# Antibody Fv variants against ribosomal protein bS16

The target is bacterial small ribosomal subunit protein bS16.

Target sequence (residues unprefixed): MAVRIRLTRMGRKKKPFYRIVVADSEAKRDGRFLEVVGTYDPMQNPAAVNIKQDRVADWLAKGAKPTDTVRSLLKGAQAQPAAAAE

Starting Fv (heavy chain H: and light chain L:, each numbered sequentially): VH: QVQLVQSGAEVKKPGASVKVSCKASGYTFNLYFMNWMRQAPGQGLEWMGWIIPGPGTKTYADKFQGRVTFTLDTSISTAYMELSRLRSDDTAVYYCARKSIDEDEGVDDKWGQGTLVTVSS VL: DVVMTQSPLSLPVTLGQPASISCRSSQSLLDGDGYTRLHWYLQKPGQSPQLLIYLASNRYWGVPDRFSGSGSGTDFTLKISRVEAEDVGVYYCMQDFQHPYTFGQGTKLEIK

Here is the predicted structure of the unmutated complex.
């Protein structure tokens, strides 16, 4: 099973908003996905990253492979433990 | 029109630091990683790492870990690369290049004009 | 690290003749989404690199159709069907399959 954790673009072209999704690598880019595990809004200041950490951890343990972008977003979210403590 | 305009050439002595700027225009800054590459005179290209503007997460190539720092000023759509403890073999042209955060289509399609950094005693 | 090996390193060509540049990677560049993460750049004298071909075979916007890319797995080829004077420069293949991103050594194309 080739399972990816990747961005799916949402919103309008000038106001992009992203879901972080778990998808089968054989699925179309805009097609079905297995689960939504977060969101990324690059247009906010600061940019908003929301991660369902337990769901991502479960999928990673099952061998899902994040893209470079998702990996960077996950790294950033883990580096903000003060936000998680609130 | 997408532009990446870098700061001017610099001459530095060994042991000093240099900070190169890369100002982006003509596109949404937060939708692209900023890659940094360098090219020694007469040599090939070498990847130094990248920074993603939204969360500010950085990845450095192992060769530069501990000597290079990437920073951003998103209010002016500008990325910075600082290289410390300069050596003569750091003499190179330094490039910034954008790469879409959508890595399925992401490729370094626009490059800055380059910044020559000369390290000599 | 993924090692990218180009051949030839020097390529003198007569105007109007075809040219071919080979790039070999030390491992497959096919990612989990089915994309081959291999790109071709041209650096003209005194200029920064410009993108020619991305994801092995796609011409970037504005690149003449005399340029084509092919290959999969570990073996890739850039072809120029008819070399023109403006094609002079150094050609690089580059992989962004995994960190560190790496470039081939470059192929210097010259008109003989």

All structures and binding outcomes here are computer predictions, not measurements.

1. H:F33 in CDR-H1 rests against T69 and S72, while L:D31 in CDR-L1 grazes R4. What do H:F33N and L:D31Y do together? Predicted affinity is about the same, so the starting design remains the current lead. H:N33 hydrogen-bonds to T69 and L:Y31 packs against R4, but H:I101 loses its backbone hydrogen bond to T69. The gains and losses may cancel.

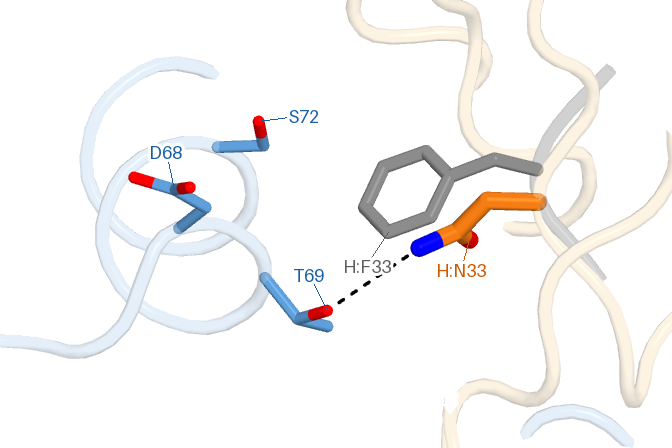
H:F33N beside D68, T69 and S72, with the old side chain gray, the new one orange and target residues blue. These views use one predicted model apiece and draw its polar contacts as dashes; some don't hold up in repeat predictions, and the text doesn't count them.

2. H:D104 in CDR-H3 forms a salt bridge with R29. Does lengthening it with H:D104E matter? The variant is about as likely to bind, by the model, and is not kept. Glutamate makes no lasting target contact, which suggests that this salt bridge contributes little.

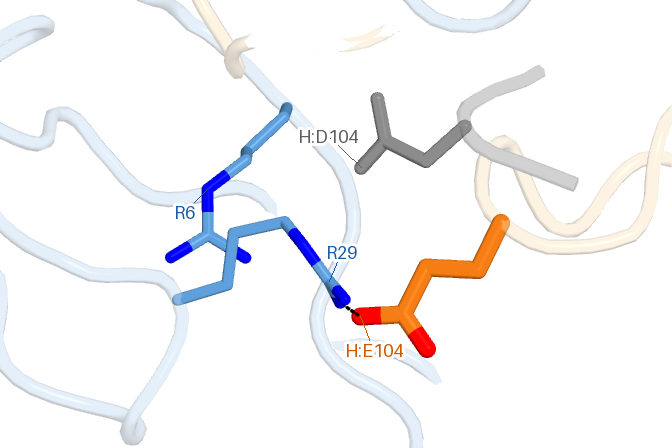
H:D104E with target residues R6 and R29.

3. H:K58 in CDR-H2 hydrogen-bonds to K75 through its backbone, and H:S100 in CDR-H3 has no stable target contact. What follows from H:K58T and H:S100P? Predicted affinity is higher, and both mutations enter the current lead. H:T58 keeps the backbone bond and H:P100 stays off the target. Elsewhere, H:W50 gains a hydrogen bond to S72, and H:I52 settles against S72 and L73. Proline may stiffen its loop, or removing lysine may ease repulsion near K75, but the effects cannot be separated.

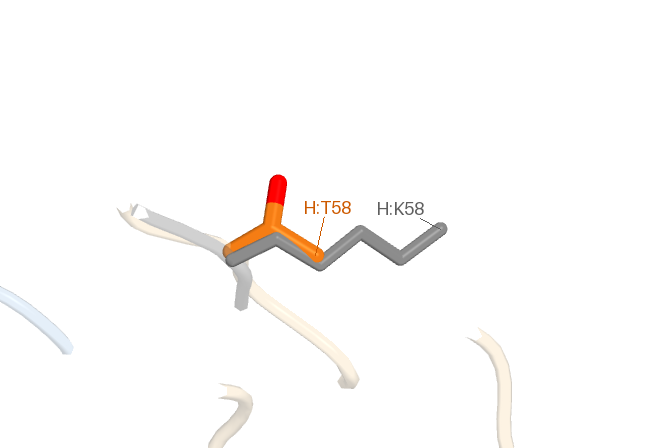
H:K58T, with no target residue near enough to draw.

4. H:N30 in CDR-H1 lies against P42 and hydrogen-bonds to its backbone. How does H:N30F fare? It is expected to be a far weaker binder and is dropped. The model cannot place the antibody reliably, so the new contacts are unknown. Phenylalanine cannot make asparagine's side-chain hydrogen bond, and its ring may be too bulky beside this target loop.

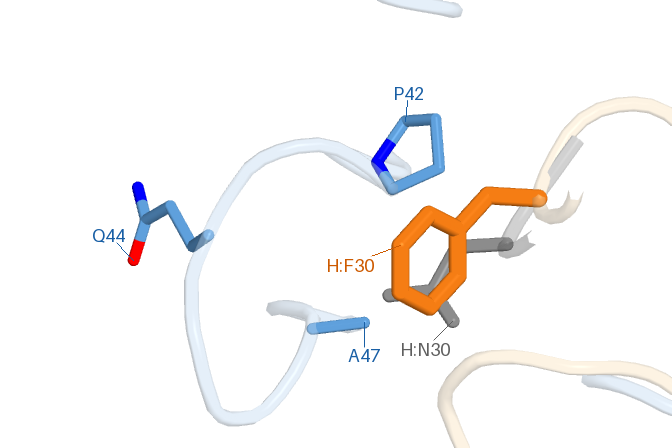
H:N30F with target residues P42, Q44 and A47.

5. L:G32 in CDR-L1 only brushes R4 and S25. What happens when L:G32L gives it a side chain? The result is a better predicted binder and becomes the current lead. Leucine packs against A2, R4 and K65, and its backbone hydrogen-bonds to S25. H:N30 also gains contacts with Q44 and A47. Leucine probably fills vacant space, since arginine and lysine have hydrocarbon stems that suit a nonpolar neighbour.

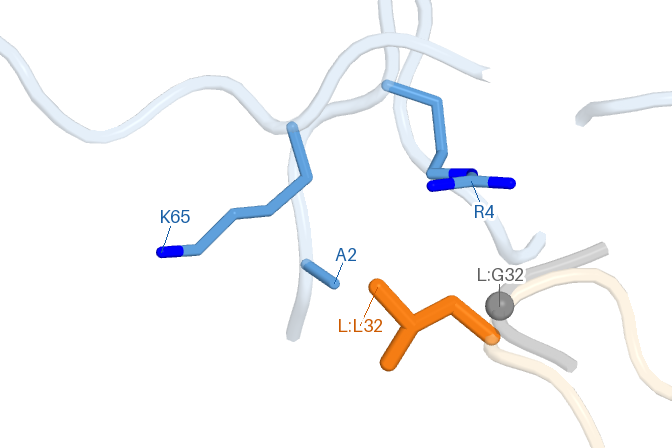
L:G32L with target residues A2, R4 and K65.

6. H:F33 sits against T69 and S72, and L:Y101 in CDR-L3 hydrogen-bonds to D68. What is the effect of H:F33Y with L:Y101N? Predicted affinity is lower, so neither is kept. H:Y33 hydrogen-bonds to T69 but no longer packs against S72, L:N101 lets go of D68, and H:N30 loses its contacts with Y40, Q44 and A47. The added hydroxyl may shift the antibody on the target helix, though either mutation could be responsible.

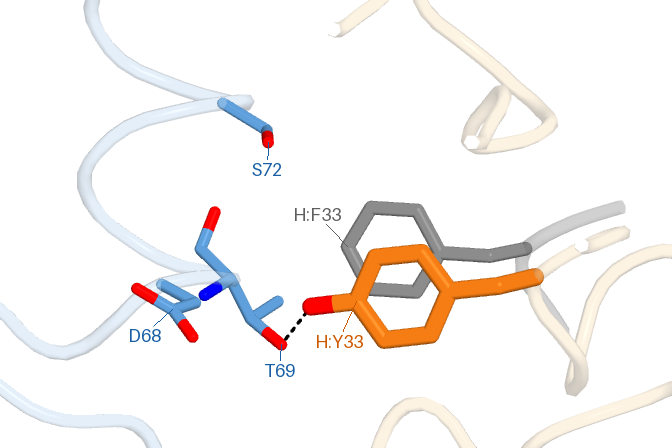
H:F33Y with target residues D68, T69 and S72.

7. H:D102 in CDR-H3 leans on Y18. What comes of removing its charge with H:D102N? The variant is less likely to bind, by the model, and is set aside. Asparagine touches both L7 and Y18, but neighbouring H:E103 loses its hold on T67 and sits near the negative D68. The loop seems to rearrange, exchanging a hydrogen bond for repulsion.

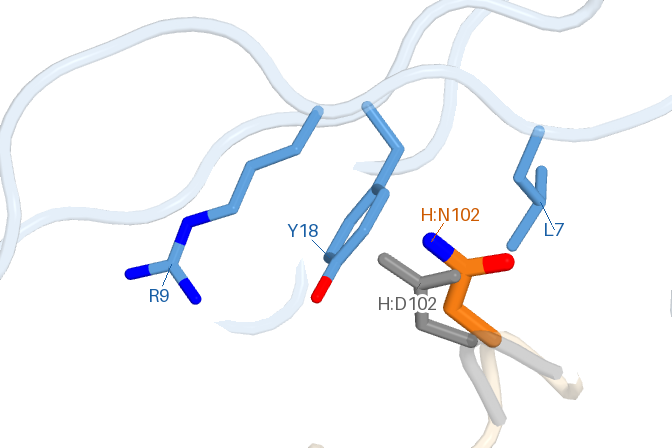
H:D102N with target residues L7, R9 and Y18.

8. In CDR-H3, H:I101 nestles among L7, Y18 and Y40, while H:E105 forms a salt bridge with R9. How does H:I101V plus H:E105Y compare? It is a poorer predicted binder, and the current lead stands. Valine keeps the backbone hydrogen bond to T69 but loses the packing, and H:Y105 finds no steady partner. Valine may be too short for this hydrophobic patch, although the lost salt bridge could also contribute.

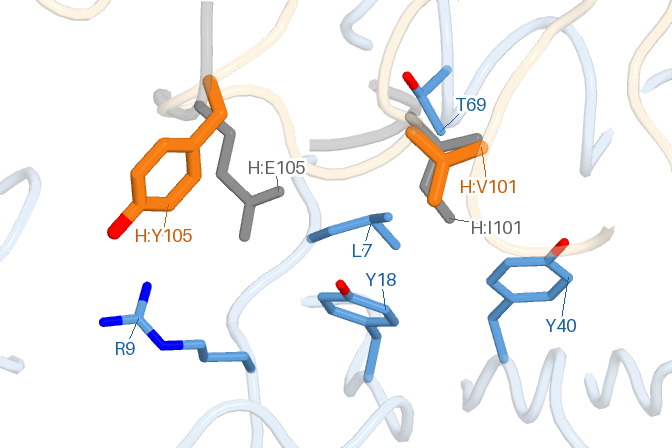
H:I101V and H:E105Y with target residues L7, R9, Y18, Y40 and T69.

9. H:D108 in CDR-H3 makes no consistent contact with the target. Does H:D108P change anything? Predicted affinity is essentially unchanged, and the mutation is not adopted. Proline also stays clear of the target. H:T28 gains M43 while H:N30 loses Y40, Q44 and A47, so these contacts can apparently shift at little cost.

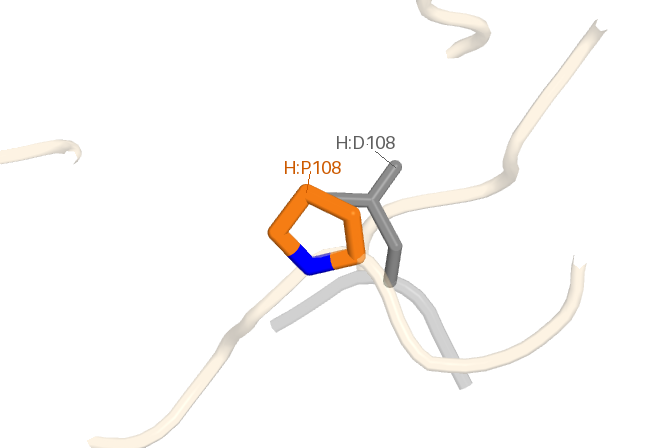
H:D108P, with no target residue near enough to draw.

10. H:G54 in CDR-H2 skims Y40 and A47, and L:L32 packs against A2, R4 and K65. What do H:G54F and L:L32T bring? The pair is expected to give a weaker binder and is discarded. H:F54 reaches A47 and V49 and makes a backbone hydrogen bond to Y40, while H:I52 loses L73. L:T32 hydrogen-bonds to R4 but lacks leucine's packing. That loss, or crowding by the new ring, may outweigh the gains.

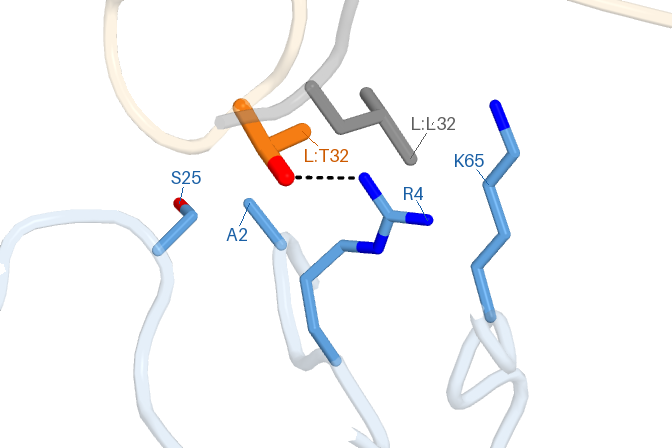
L:L32T with target residues A2, R4, S25 and K65.

11. H:T57 in CDR-H2 touches K75 and hydrogen-bonds to the G76 backbone; L:Y35 in CDR-L1 touches K28 and hydrogen-bonds to R29. What if H:T57I and L:Y35F remove both hydroxyls? Predicted affinity is lower, and the current lead is retained. H:I57 lies against S72, L73 and G76, while L:F35 hardly reaches K28. Both hydrogen bonds are gone, and nonpolar contact may be a poor substitute at the helix end, though neither mutation is tested alone.

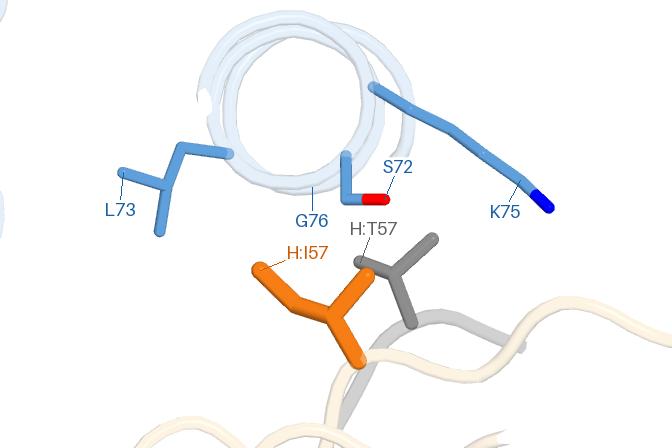
H:T57I with target residues S72, L73, K75 and G76.

12. L:Y35 contacts K28 and R29, and L:Y101 hydrogen-bonds to D68. How does the design respond to L:Y35N and L:Y101R? It is a comparable predicted binder, and neither mutation is carried forward. Neither new residue holds on to the target, so both tyrosines appear dispensable. This hints that the heavy-chain mutations caused the declines in rounds 6 and 11.

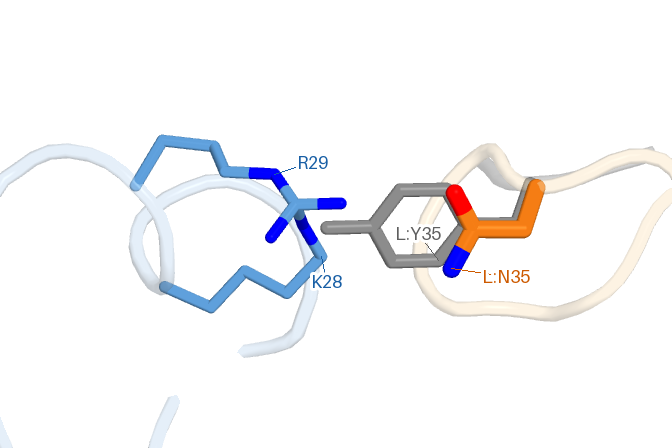
L:Y35N with target residues K28 and R29.

13. L:D33 in CDR-L1 lies against R4 and K28, with a salt bridge to the first and a backbone hydrogen bond to the second. What does L:D33G do? By the model, the variant is less likely to bind, so aspartate stays. Glycine makes only glancing contact with either residue. It probably suffers from offering this basic patch no negative charge, and may also loosen the loop.

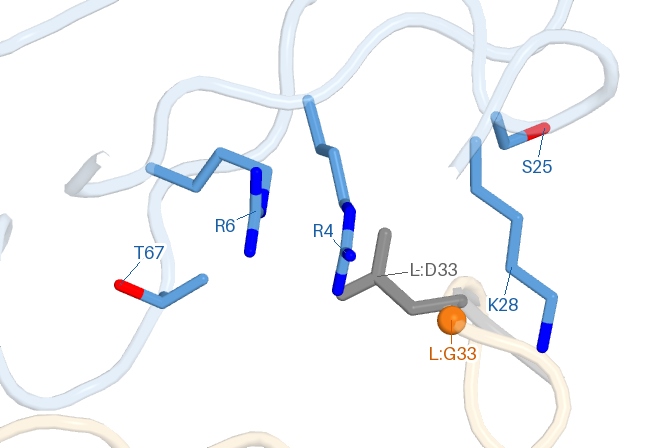
L:D33G with target residues R4, R6, S25, K28 and T67.

14. H:I52 in CDR-H2 presses against S72 and L73, while L:H99 in CDR-L3 just reaches D68. What results from H:I52L and L:H99L? This design is expected to be a stronger binder and becomes the current lead. H:L52 keeps the same partners, and L:L99 has no steady ones. H:I101 gains packing against T69 and H:T28 against M43, while H:N30 and H:P55 shed some contacts. Leucine may fit the helix better, but the contacts do not clearly explain the gain or assign it to either mutation.

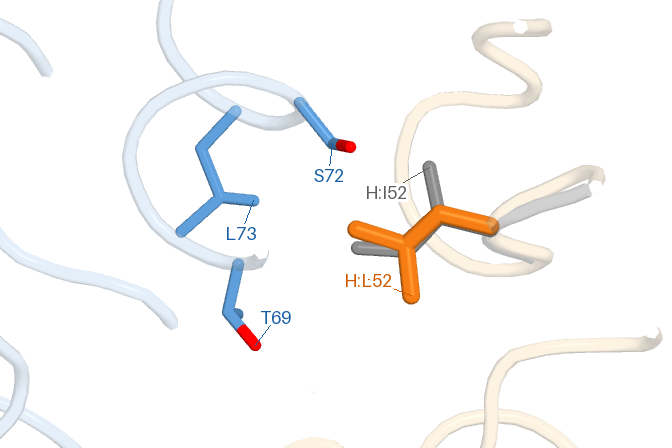
H:I52L with target residues T69, S72 and L73.

15. H:P55 in CDR-H2 rests on L73. How does H:P55E turn out? It is a poorer predicted binder and is not kept. Glutamate touches V49 and L73, but H:L52 loses S72 and H:L31 loses Y18. A charge is probably unwelcome on this nonpolar surface, and proline may have been holding the loop's shape.

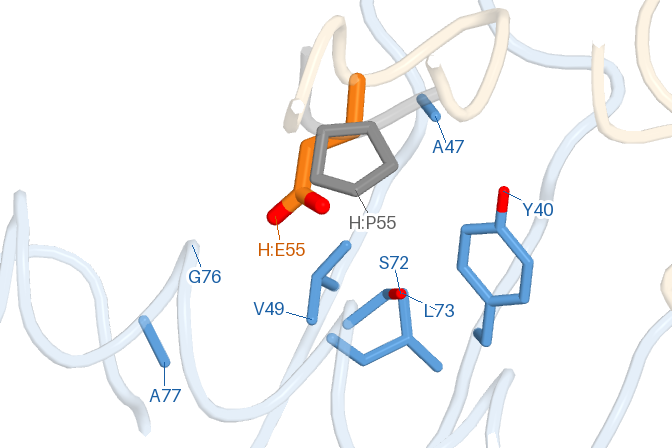
H:P55E with nearby target residues, including V49, S72 and L73.

The best design overall comes from round 14 and carries H:I52L, H:K58T, H:S100P, L:G32L and L:H99L. Its predicted affinity is far higher than the starting design's, although its interface is modelled with only moderate confidence.

Final sequence: VH: QVQLVQSGAEVKKPGASVKVSCKASGYTFNLYFMNWMRQAPGQGLEWMGWILPGPGTTTYADKFQGRVTFTLDTSISTAYMELSRLRSDDTAVYYCARKPIDEDEGVDDKWGQGTLVTVSS VL: DVVMTQSPLSLPVTLGQPASISCRSSQSLLDLDGYTRLHWYLQKPGQSPQLLIYLASNRYWGVPDRFSGSGSGTDFTLKISRVEAEDVGVYYCMQDFQLPYTFGQGTKLEIK

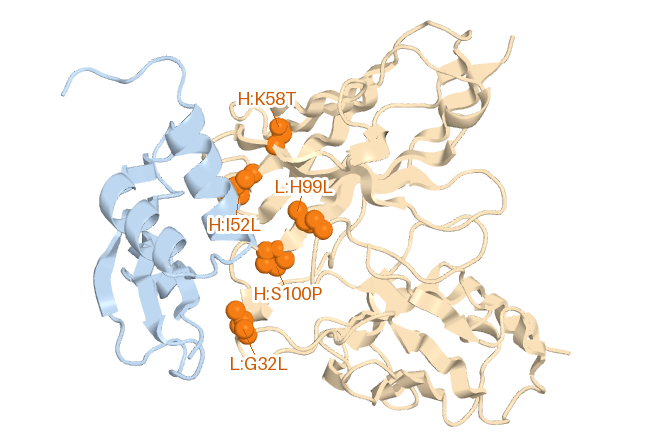
The final complex, with the target pale blue, the binder pale orange and side chains that differ from the start as orange spheres.

The predictions favor a binder that covers the target helix around T69, S72 and L73 with aromatic and nonpolar side chains: H:F33, H:W50, H:L52 and H:P55. Beside it, H:I101 and H:L31 supply aliphatic packing around Y18. Small polar residues at H:30 and H:57 hydrogen-bond to the target backbone, and H:D102 appears to help keep H:E103 on T67. Near R4, the predictions favor leucine at L:32 for packing and aspartate at L:33 for salt bridges.

They disfavor a bulky ring at H:30, glutamate at H:55, asparagine at H:102 and glycine at L:33. Paired mutations suggest, less firmly, avoiding a shorter side chain at H:101, tyrosine at H:33, isoleucine at H:57 and threonine at L:32. The contacts made by H:D104, L:Y35 and L:Y101 seem to matter less.